Student: The target is a DUF4347 domain-containing protein from Actinomycetes, possibly just one domain of it: MSTPVPSLNVASPDCAEAFFAGRAARCVNLRHAGSLAELRTVLEGHLNTVGSPATLDLLGHSTREHHLLRLGDTPINMLDPTVARFFHALAEARLLPRLRITAVRLLGCETAVTEAGQRTLRMLARTLDLPVFGTLKPLLKSHSTADGFNPAFTHILVEASAFS

The starting nanobody, numbered sequentially, is: QVQLQESGGGLVQAGSSLRLACAATGSKFIFSTIGWYRQAPGKQRGMVAIIGRRGSTYYADSVKGRFTISRDNAKNTVYLQMNSLKPEDTATYYCHAAYWSLRGGIELFTQYWGQGTQVTVSS

Folding the sequences together gives this model.
């Protein structure tokens, strides 16, 4: 019997109502970011908190064609130089290790299914030097709890290292 | 049962060096993150230095150039070499390590704090 892994949940604003309909009012660690700059602001704001999340969970809709996680209108595509520079800057600042975050999870629909999705997961894991996970399935309300991603469904997660 | 045991603290004069060690016993897990934190009385625990599983490091501005973190994976031990110590470095120093994995669909998250070792730097 597993307990929920503590996570820092950062949701795209256009997704929070749909995915977390019953959770948004009760989730203590839910934050919103509609851009990469807002994501960095959220992360920096947590450097002085007493919480120690085990994972960074990014929640958003996936792009229609390649199933890349979006924050607002920004797909997380590591072939986009602006996106790649952003995550390299996070890595250089060691921002996630300073938050004691030990893994990143891209919680959109089927973020680990397409070739483009798998490539961006691999590039993120290499850049951040952390395990990075995507999803094999569309996300449903049952995949979440008030505390974040439902650990009963971790079987839909796959680590980037599985795509060699 | 994994335990973190810090050692190497003590009372020294300003300008001296100390080497702290944090030994992990009871398991040979490869920690995803490991680092040193310190807390002076009445203050919050703050990050001093962290080291990643591939050896990348990060230091608080207040210790850059004076402190060096390293790890010995064969001994499952992490060290903090503290040079040019100042009275402001006086604190209890804690080791923290964390491991997260997903094996066979089973989530495993574990983090450990040591009991702390006192470093006192007199002028």
């Amino acid at each position: 019997m597993s307990t929920p892994v503590p996570s820092l949940n950062v949701a795209s604003p256009d997704c929070a109502e749909a995915f977390f309909a019953g959770r948004a009012a009760r989730c203590v660690n839910l934050r919103h970011a509609g851009s990469l700059a807002e994501l960095r602001t959220v992360l920096e704001g947590h450097l002085n908190t007493v919480g120690s999340p085990a994972t960074l969970d990014l929640l958003g809709h996936s792009t229609r064609e390649h199933h890349l996680l979006r924050l607002g209108d920004t797909p997380i595509n590591m072939l986009d130089p602006t996106v790649a520079r952003f995550f390299h800057a996070l890595a250089e600042a060691r921002l996630l290790p300073r938050l004691r975050i030990t893994a990143v999870r891209l919680l959109g629909c089927e973020t680990a299914v397409t070739e483009a999705g798998q490539r961006t997961l691999r590039m993120l894991a290499r850049t951040l030097d952390l395990p990075v996970f995507g999803t094999l399935k569309p996300l449903l309300k049952s995949h979440s709890t008030a505390d974040g991603f439902n650990p009963a469904f971790t079987h839909i997660l796959v680590e980037a290292s599985a795509f060699s | 049962q994994v335990q973190l045991q810090e050692s190497g603290g003590g009372l020294v004069q300003a300008g001296s060096s100390l080497r702290l060690a944090c030994a992990a016993t009871g398991s040979k897990f490869i920690f995803s993150t490991i680092g040193w934190y310190r807390q002076a009385p009445g203050k919050q625990r703050g990050m001093v230095a962290i080291i990643g599983r591939r050896g990348s490091t990060y230091y608080a501005d207040s210790v850059k150039g004076r402190f060096t973190i390293s790890r010995d994976n064969a001994k499952n031990t992490v060290y903090l070499q503290m040079n040019s110590l100042k009275p402001e470095d006086t604190a209890t120093y804690y080791c923290h390590a964390a491991y997260w994995s997903l094996r066979g669909g089973i989530e495993l998250f574990t983090q450990y704090w040591g009991q702390g070792t006192q470093v006192t730097v007199s002028s």

Tutor: Every structure and binding effect we discuss is a computational prediction rather than a measurement.

Student: Would Gly52→Phe likely compromise the nanobody's hold on the target?

Tutor: Yes, it likely would. Gly52, in CDR2, has no steady target contact, and with phenylalanine there is no reliable placement of the binder. The ring may be hard to accommodate. The starting sequence remains the working design.

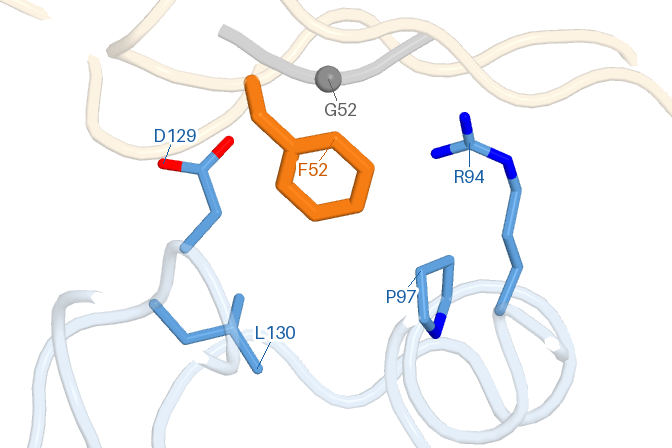
Gly52→Phe near target Arg94, Pro97, Asp129 and Leu130, with the old residue gray, the new one orange and target residues blue. The close-ups each come from a single predicted structure, whose polar contacts are dashed; the discussion ignores those that don't recur across predictions.

Student: What does Gly104→Pro do to affinity?

Tutor: It raises the predicted affinity, and joins the working design. Neither residue at this CDR3 position steadily touches the target, but the binder shifts. Its Ser32 and Ala98 gain contacts with target Pro131 and Thr102, and its Arg54 backbone hydrogen-bonds to target Asp129, while contacts with target Arg98, Arg100 and Phe133 are lost. Proline may help by stiffening the loop.

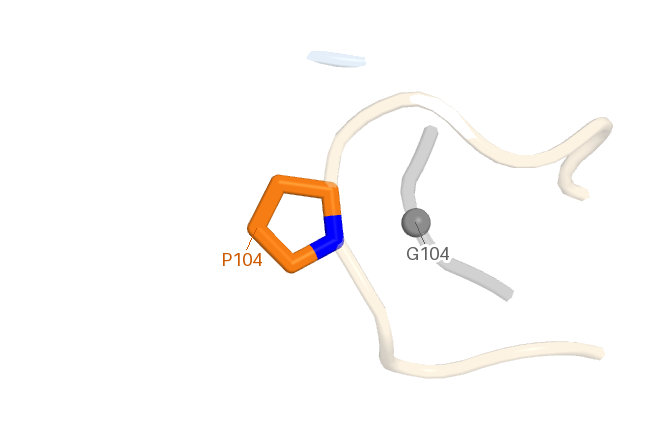
Gly104→Pro, with no target residue close enough to draw.

Student: In the model, does Arg54→Asn tighten or loosen the complex?

Tutor: It loosens the modelled complex greatly, so arginine stays. This CDR2 residue forms a salt bridge with target Asp129, lies against Arg126 and hydrogen-bonds to the backbone of Ala125. Asparagine leaves no dependable pose, plausibly because it lacks both the charge and the reach.

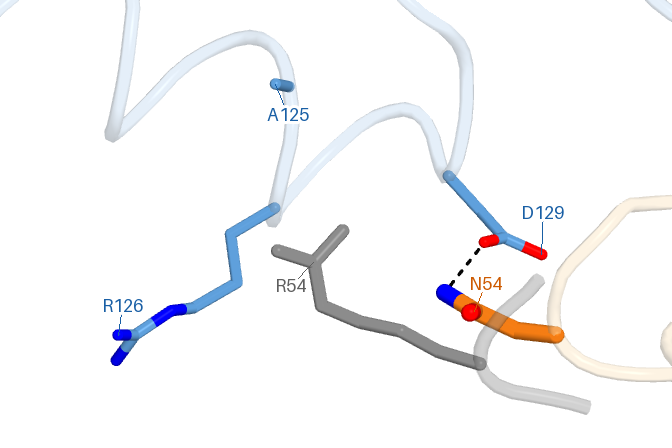
Arg54→Asn with target Ala125, Arg126 and Asp129.

Student: After Ile50→Glu, how well does the nanobody bind?

Tutor: Far less well, the prediction says, and we keep isoleucine. Ile50, in CDR2, rests against Pro97 in a target helix. With glutamate, the binder's position becomes uncertain. Burying a charge beside that nonpolar ring is probably costly.

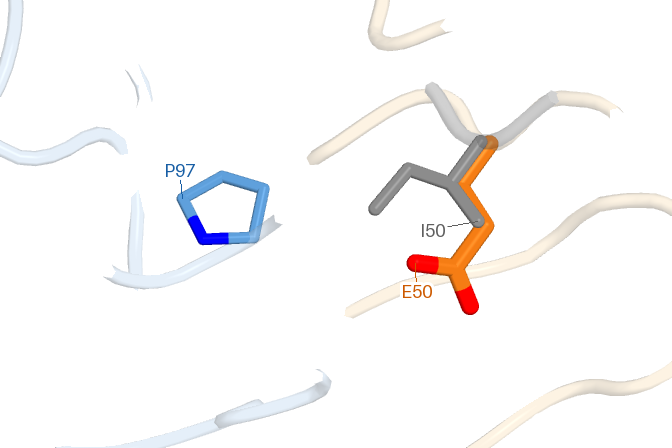
Ile50→Glu laid onto the earlier pose, with target Pro97.

Student: Would Tyr58→Trp + Leu108→Phe likely compromise the hold?

Tutor: Unlikely; the predicted hold is about the same, and the working design stands. In CDR2, tryptophan lies against target Arg94 and Arg98 as tyrosine does. In CDR3, Leu108 contacts target Phe133, Thr154 and Leu157, whereas phenylalanine only grazes Val5. The pose shifts, and new contacts, including a hydrogen bond from framework Tyr37 to target Arg100, may offset the losses.

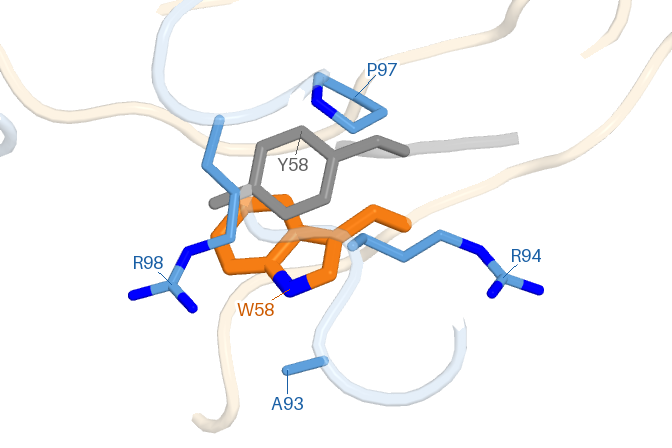
Tyr58→Trp with target Ala93, Arg94, Pro97 and Arg98.

Student: What does Gly52→Phe do to affinity now that the binder has Pro104?

Tutor: It reduces the predicted affinity and is set aside. Glycine only brushes target Asp129, while phenylalanine now settles against Pro97, Asp129 and Leu130. Binder Arg53 also gains a salt bridge with target Glu159. These added contacts do not explain the decline.

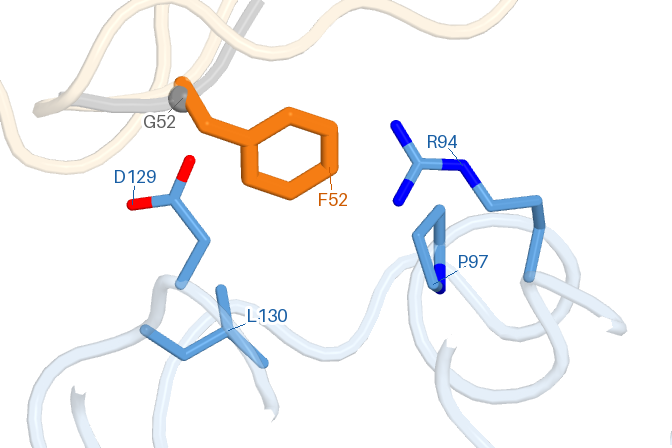
Gly52→Phe with target Arg94, Pro97, Asp129 and Leu130.

Student: Does Tyr58→Leu + Arg103→Ser tighten or loosen the modelled complex?

Tutor: The pair tightens it in the model, and both enter the working design. Leucine keeps tyrosine's contacts with target Arg94 and Arg98 and adds Pro97, a natural partner for a nonpolar side chain. Position 103, in CDR3, has no steady contact before or after. As the pose shifts, binder Arg53 pairs with target Glu159 and binder Leu102 leaves it. Neither change can be credited alone.

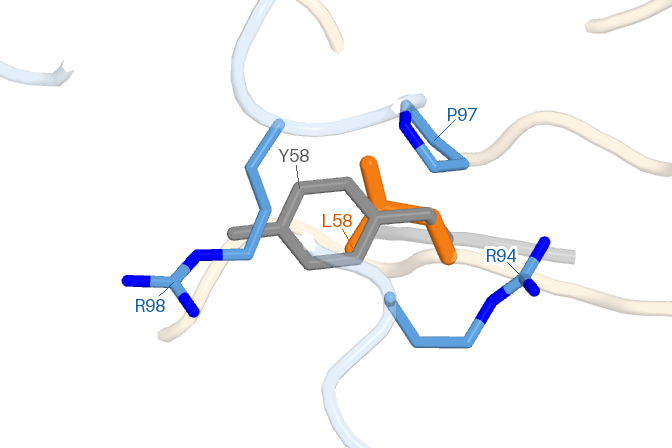
Tyr58→Leu with target Arg94, Pro97 and Arg98.

Student: How well does it bind after Trp100→Tyr?

Tutor: Less well, by prediction, so tryptophan stays. In CDR3, Trp100 spans target Val5, Thr55, Thr102, Ala103, Pro131 and Phe133, and hydrogen-bonds to the Thr102 backbone. Tyrosine retains only Thr55, Ala103 and Phe133, adding a hydrogen bond to Arg105. Its smaller ring seems to cover too little of this largely uncharged surface.

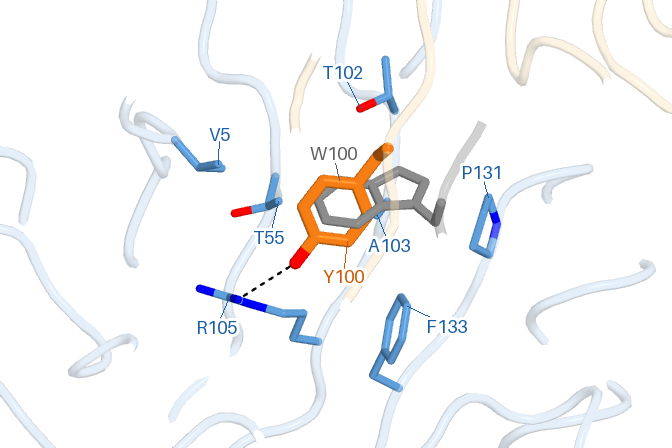
Trp100→Tyr with target Val5, Thr55, Thr102, Ala103, Arg105, Pro131 and Phe133.

Student: Would Ile50→Thr + Gly105→Val likely weaken the hold?

Tutor: Yes, a weaker hold is predicted, and neither is kept. Binder Ile50 now just grazes target Pro97, and CDR3's Gly105 grazes target Thr154 and His155. Neither replacement makes steady contact. Binder Arg53 also loses its salt bridge, and Trp100 loses target Val5. Lost nonpolar surface or an altered loop shape could be responsible.

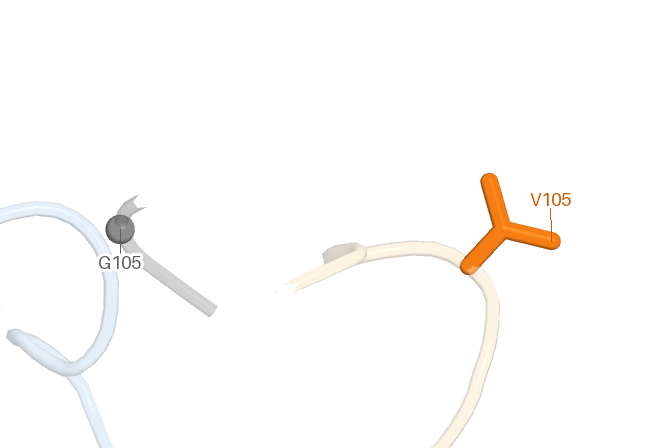
Gly105→Val, with the old binder laid onto the new pose and no target residue close enough to draw.

Student: What do Ile106→Tyr + Phe109→Thr, both in CDR3, do to affinity?

Tutor: They lower the predicted affinity, so we drop them. Ile106 lightly touches target Thr154, while tyrosine finds no steady partner. Phe109 packs against target Val5, while threonine makes a backbone hydrogen bond with it instead. Binder Trp100 loses Val5 too. The bond may not repay the lost packing, though either change could be the cause.

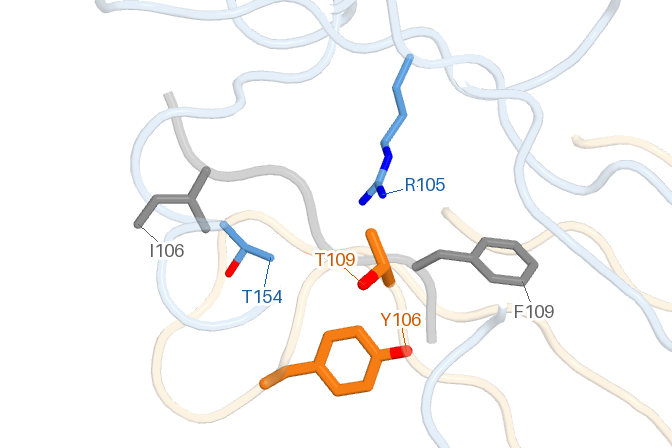
Ile106→Tyr + Phe109→Thr near target Arg105 and Thr154, with the old binder laid onto the new pose.

Student: In the model, does Thr57→Tyr + Thr110→Tyr tighten or loosen the complex?

Tutor: It loosens the modelled complex sharply, and both threonines stay. In CDR2, the Thr57 backbone hydrogen-bonds to target Arg94; in CDR3, Thr110 sits against target Ser2. With two tyrosines, no trustworthy pose emerges. Either ring might crowd its surroundings.

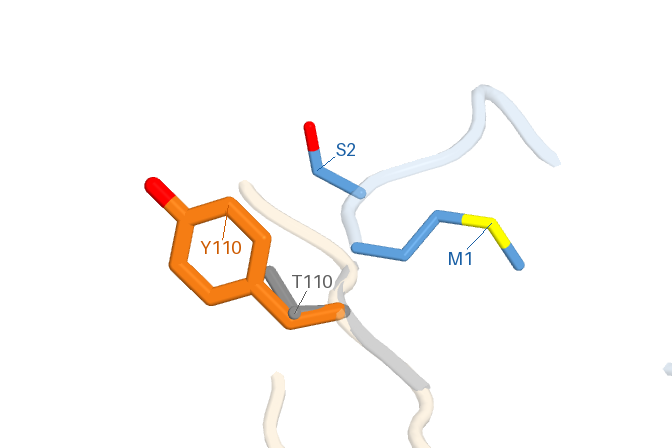
Thr110→Tyr laid onto the earlier pose, with target Met1 and Ser2.

Student: After Gly52→Leu, how well does it bind?

Tutor: Better, according to the prediction, and leucine joins the working design. Where glycine skims target Asp129, leucine nestles against Pro97, Asp129 and Leu130. The pose shifts: binder Thr33 meets target Thr102, and binder Arg54 hydrogen-bonds to the target's Ala125 backbone and moves away from the like-charged Arg126.

Phenylalanine reaches the same three residues as leucine yet fares worse, so the smaller, more flexible side chain may fit better. The surrounding design also differs between those rounds.

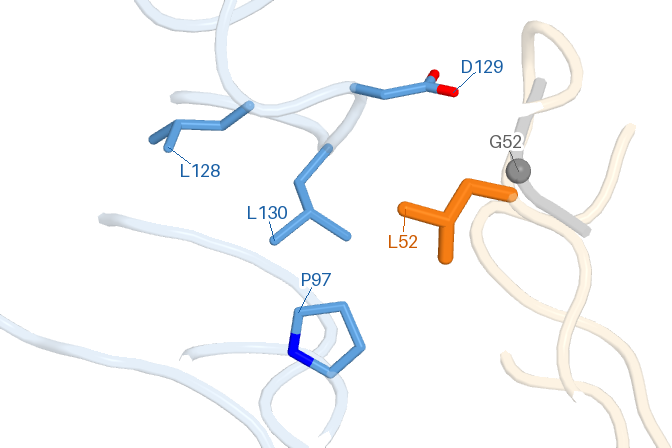
Gly52→Leu with target Pro97, Leu128, Asp129 and Leu130.

Student: Would Thr33→Ile + Gln111→Asp likely compromise the hold?

Tutor: Yes, severely in the prediction, and both are discarded. Thr33, in CDR1, rests on target Thr102, while Gln111, in CDR3, has no steady contact. The variant has no reliable pose. Isoleucine might crowd the interface, or aspartate might disturb the loop; this round cannot separate the two.

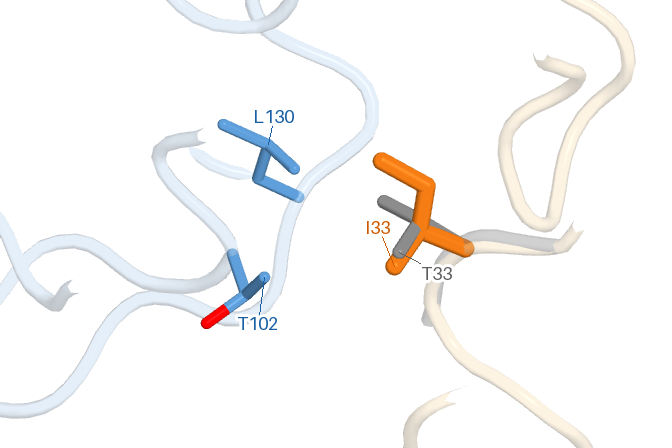
Thr33→Ile with target Thr102 and Leu130.

Student: What does Leu58→Asp + Trp100→Tyr do to affinity?

Tutor: It greatly reduces the predicted affinity, leaving the working design as it is. Aspartate keeps contact with target Arg94 and forms a salt bridge with Arg98, but gives up leucine's contact with Pro97. Tyrosine loses tryptophan's contacts with target Val5, Ala54 and Thr102, and hydrogen-bonds to Arg105. The pose shifts, and the new polar bonds apparently cannot make up for the losses.

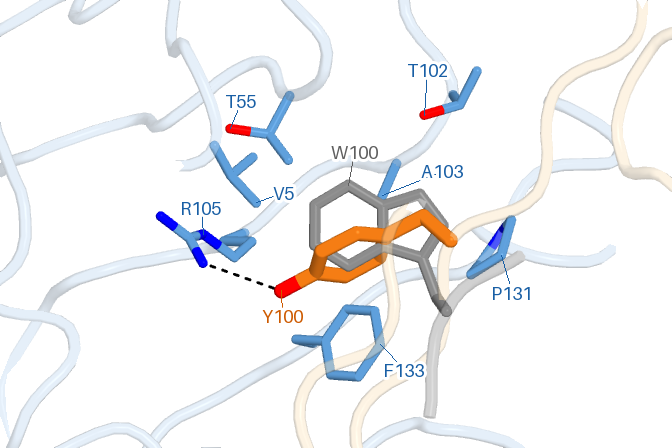
Trp100→Tyr with target Val5, Thr55, Thr102, Ala103, Arg105, Pro131 and Phe133.

Student: Does Trp100→Tyr alone tighten or loosen the current modelled complex?

Tutor: It loosens it greatly in the model, so tryptophan remains. Tyrosine again trades target Val5, Ala54 and Thr102 for Arg105. Binder Ser32, Thr33 and Leu52 also lose contacts, despite a new salt bridge from binder Glu107 to target Arg105. Since tyrosine alone causes a large drop, the previous round says little about Asp58.

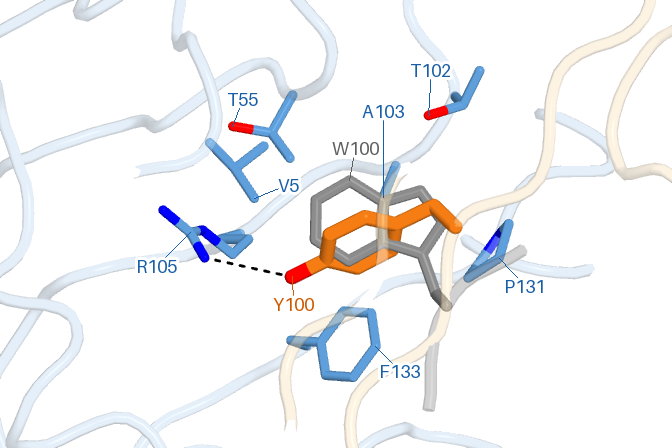
Trp100→Tyr alone, with target Val5, Thr55, Thr102, Ala103, Arg105, Pro131 and Phe133.

Student: Which design comes out best overall?

Tutor: The one carrying Gly52→Leu + Tyr58→Leu + Arg103→Ser + Gly104→Pro. It is predicted to bind far better than the start, with a confidently modelled interface. Its sequence is: QVQLQESGGGLVQAGSSLRLACAATGSKFIFSTIGWYRQAPGKQRGMVAIILRRGSTLYADSVKGRFTISRDNAKNTVYLQMNSLKPEDTATYYCHAAYWSLSPGIELFTQYWGQGTQVTVSS

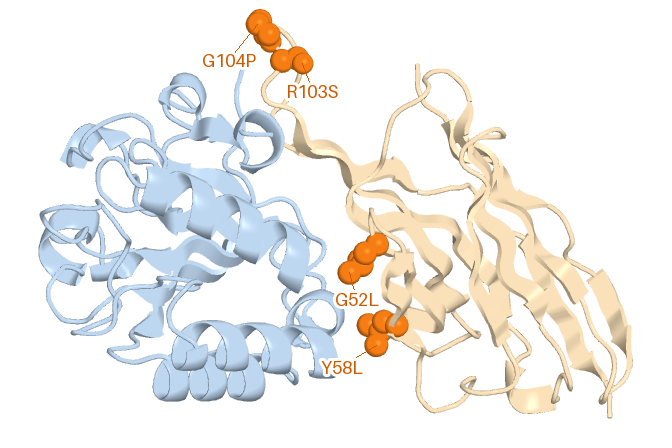
The final complex, with the target pale blue, the binder pale orange and side chains that differ from the start as orange spheres.

Student: What does this target want from a binder?

Tutor: The predictions favor broad nonpolar coverage from CDR3. Binder Trp100 covers the target's strand residues Thr55, Ala103 and Phe133, with Phe109 against target Val5 and Ala54, and Leu102 against target Phe133, Leu157 and Val158. Proline at binder position 104 appears to help indirectly.

In CDR2, they favor leucine at 52 and, with less certain credit, at 58, both against target Pro97. Binder Arg54 supplies a long, positive side chain beside target Asp129 and reaches the Ala125 backbone. Binder Gly55 and Ser56 also hydrogen-bond to Asp129, and Arg53 pairs with target Glu159.

They argue against tyrosine at binder position 100, phenylalanine at 52, glutamate at 50 and asparagine at 54. More tentatively, since those changes come in pairs, they favor keeping the threonines at 33, 57 and 110 over bulkier residues. An extra hydrogen bond or salt bridge is a doubtful bargain here when it costs nonpolar packing.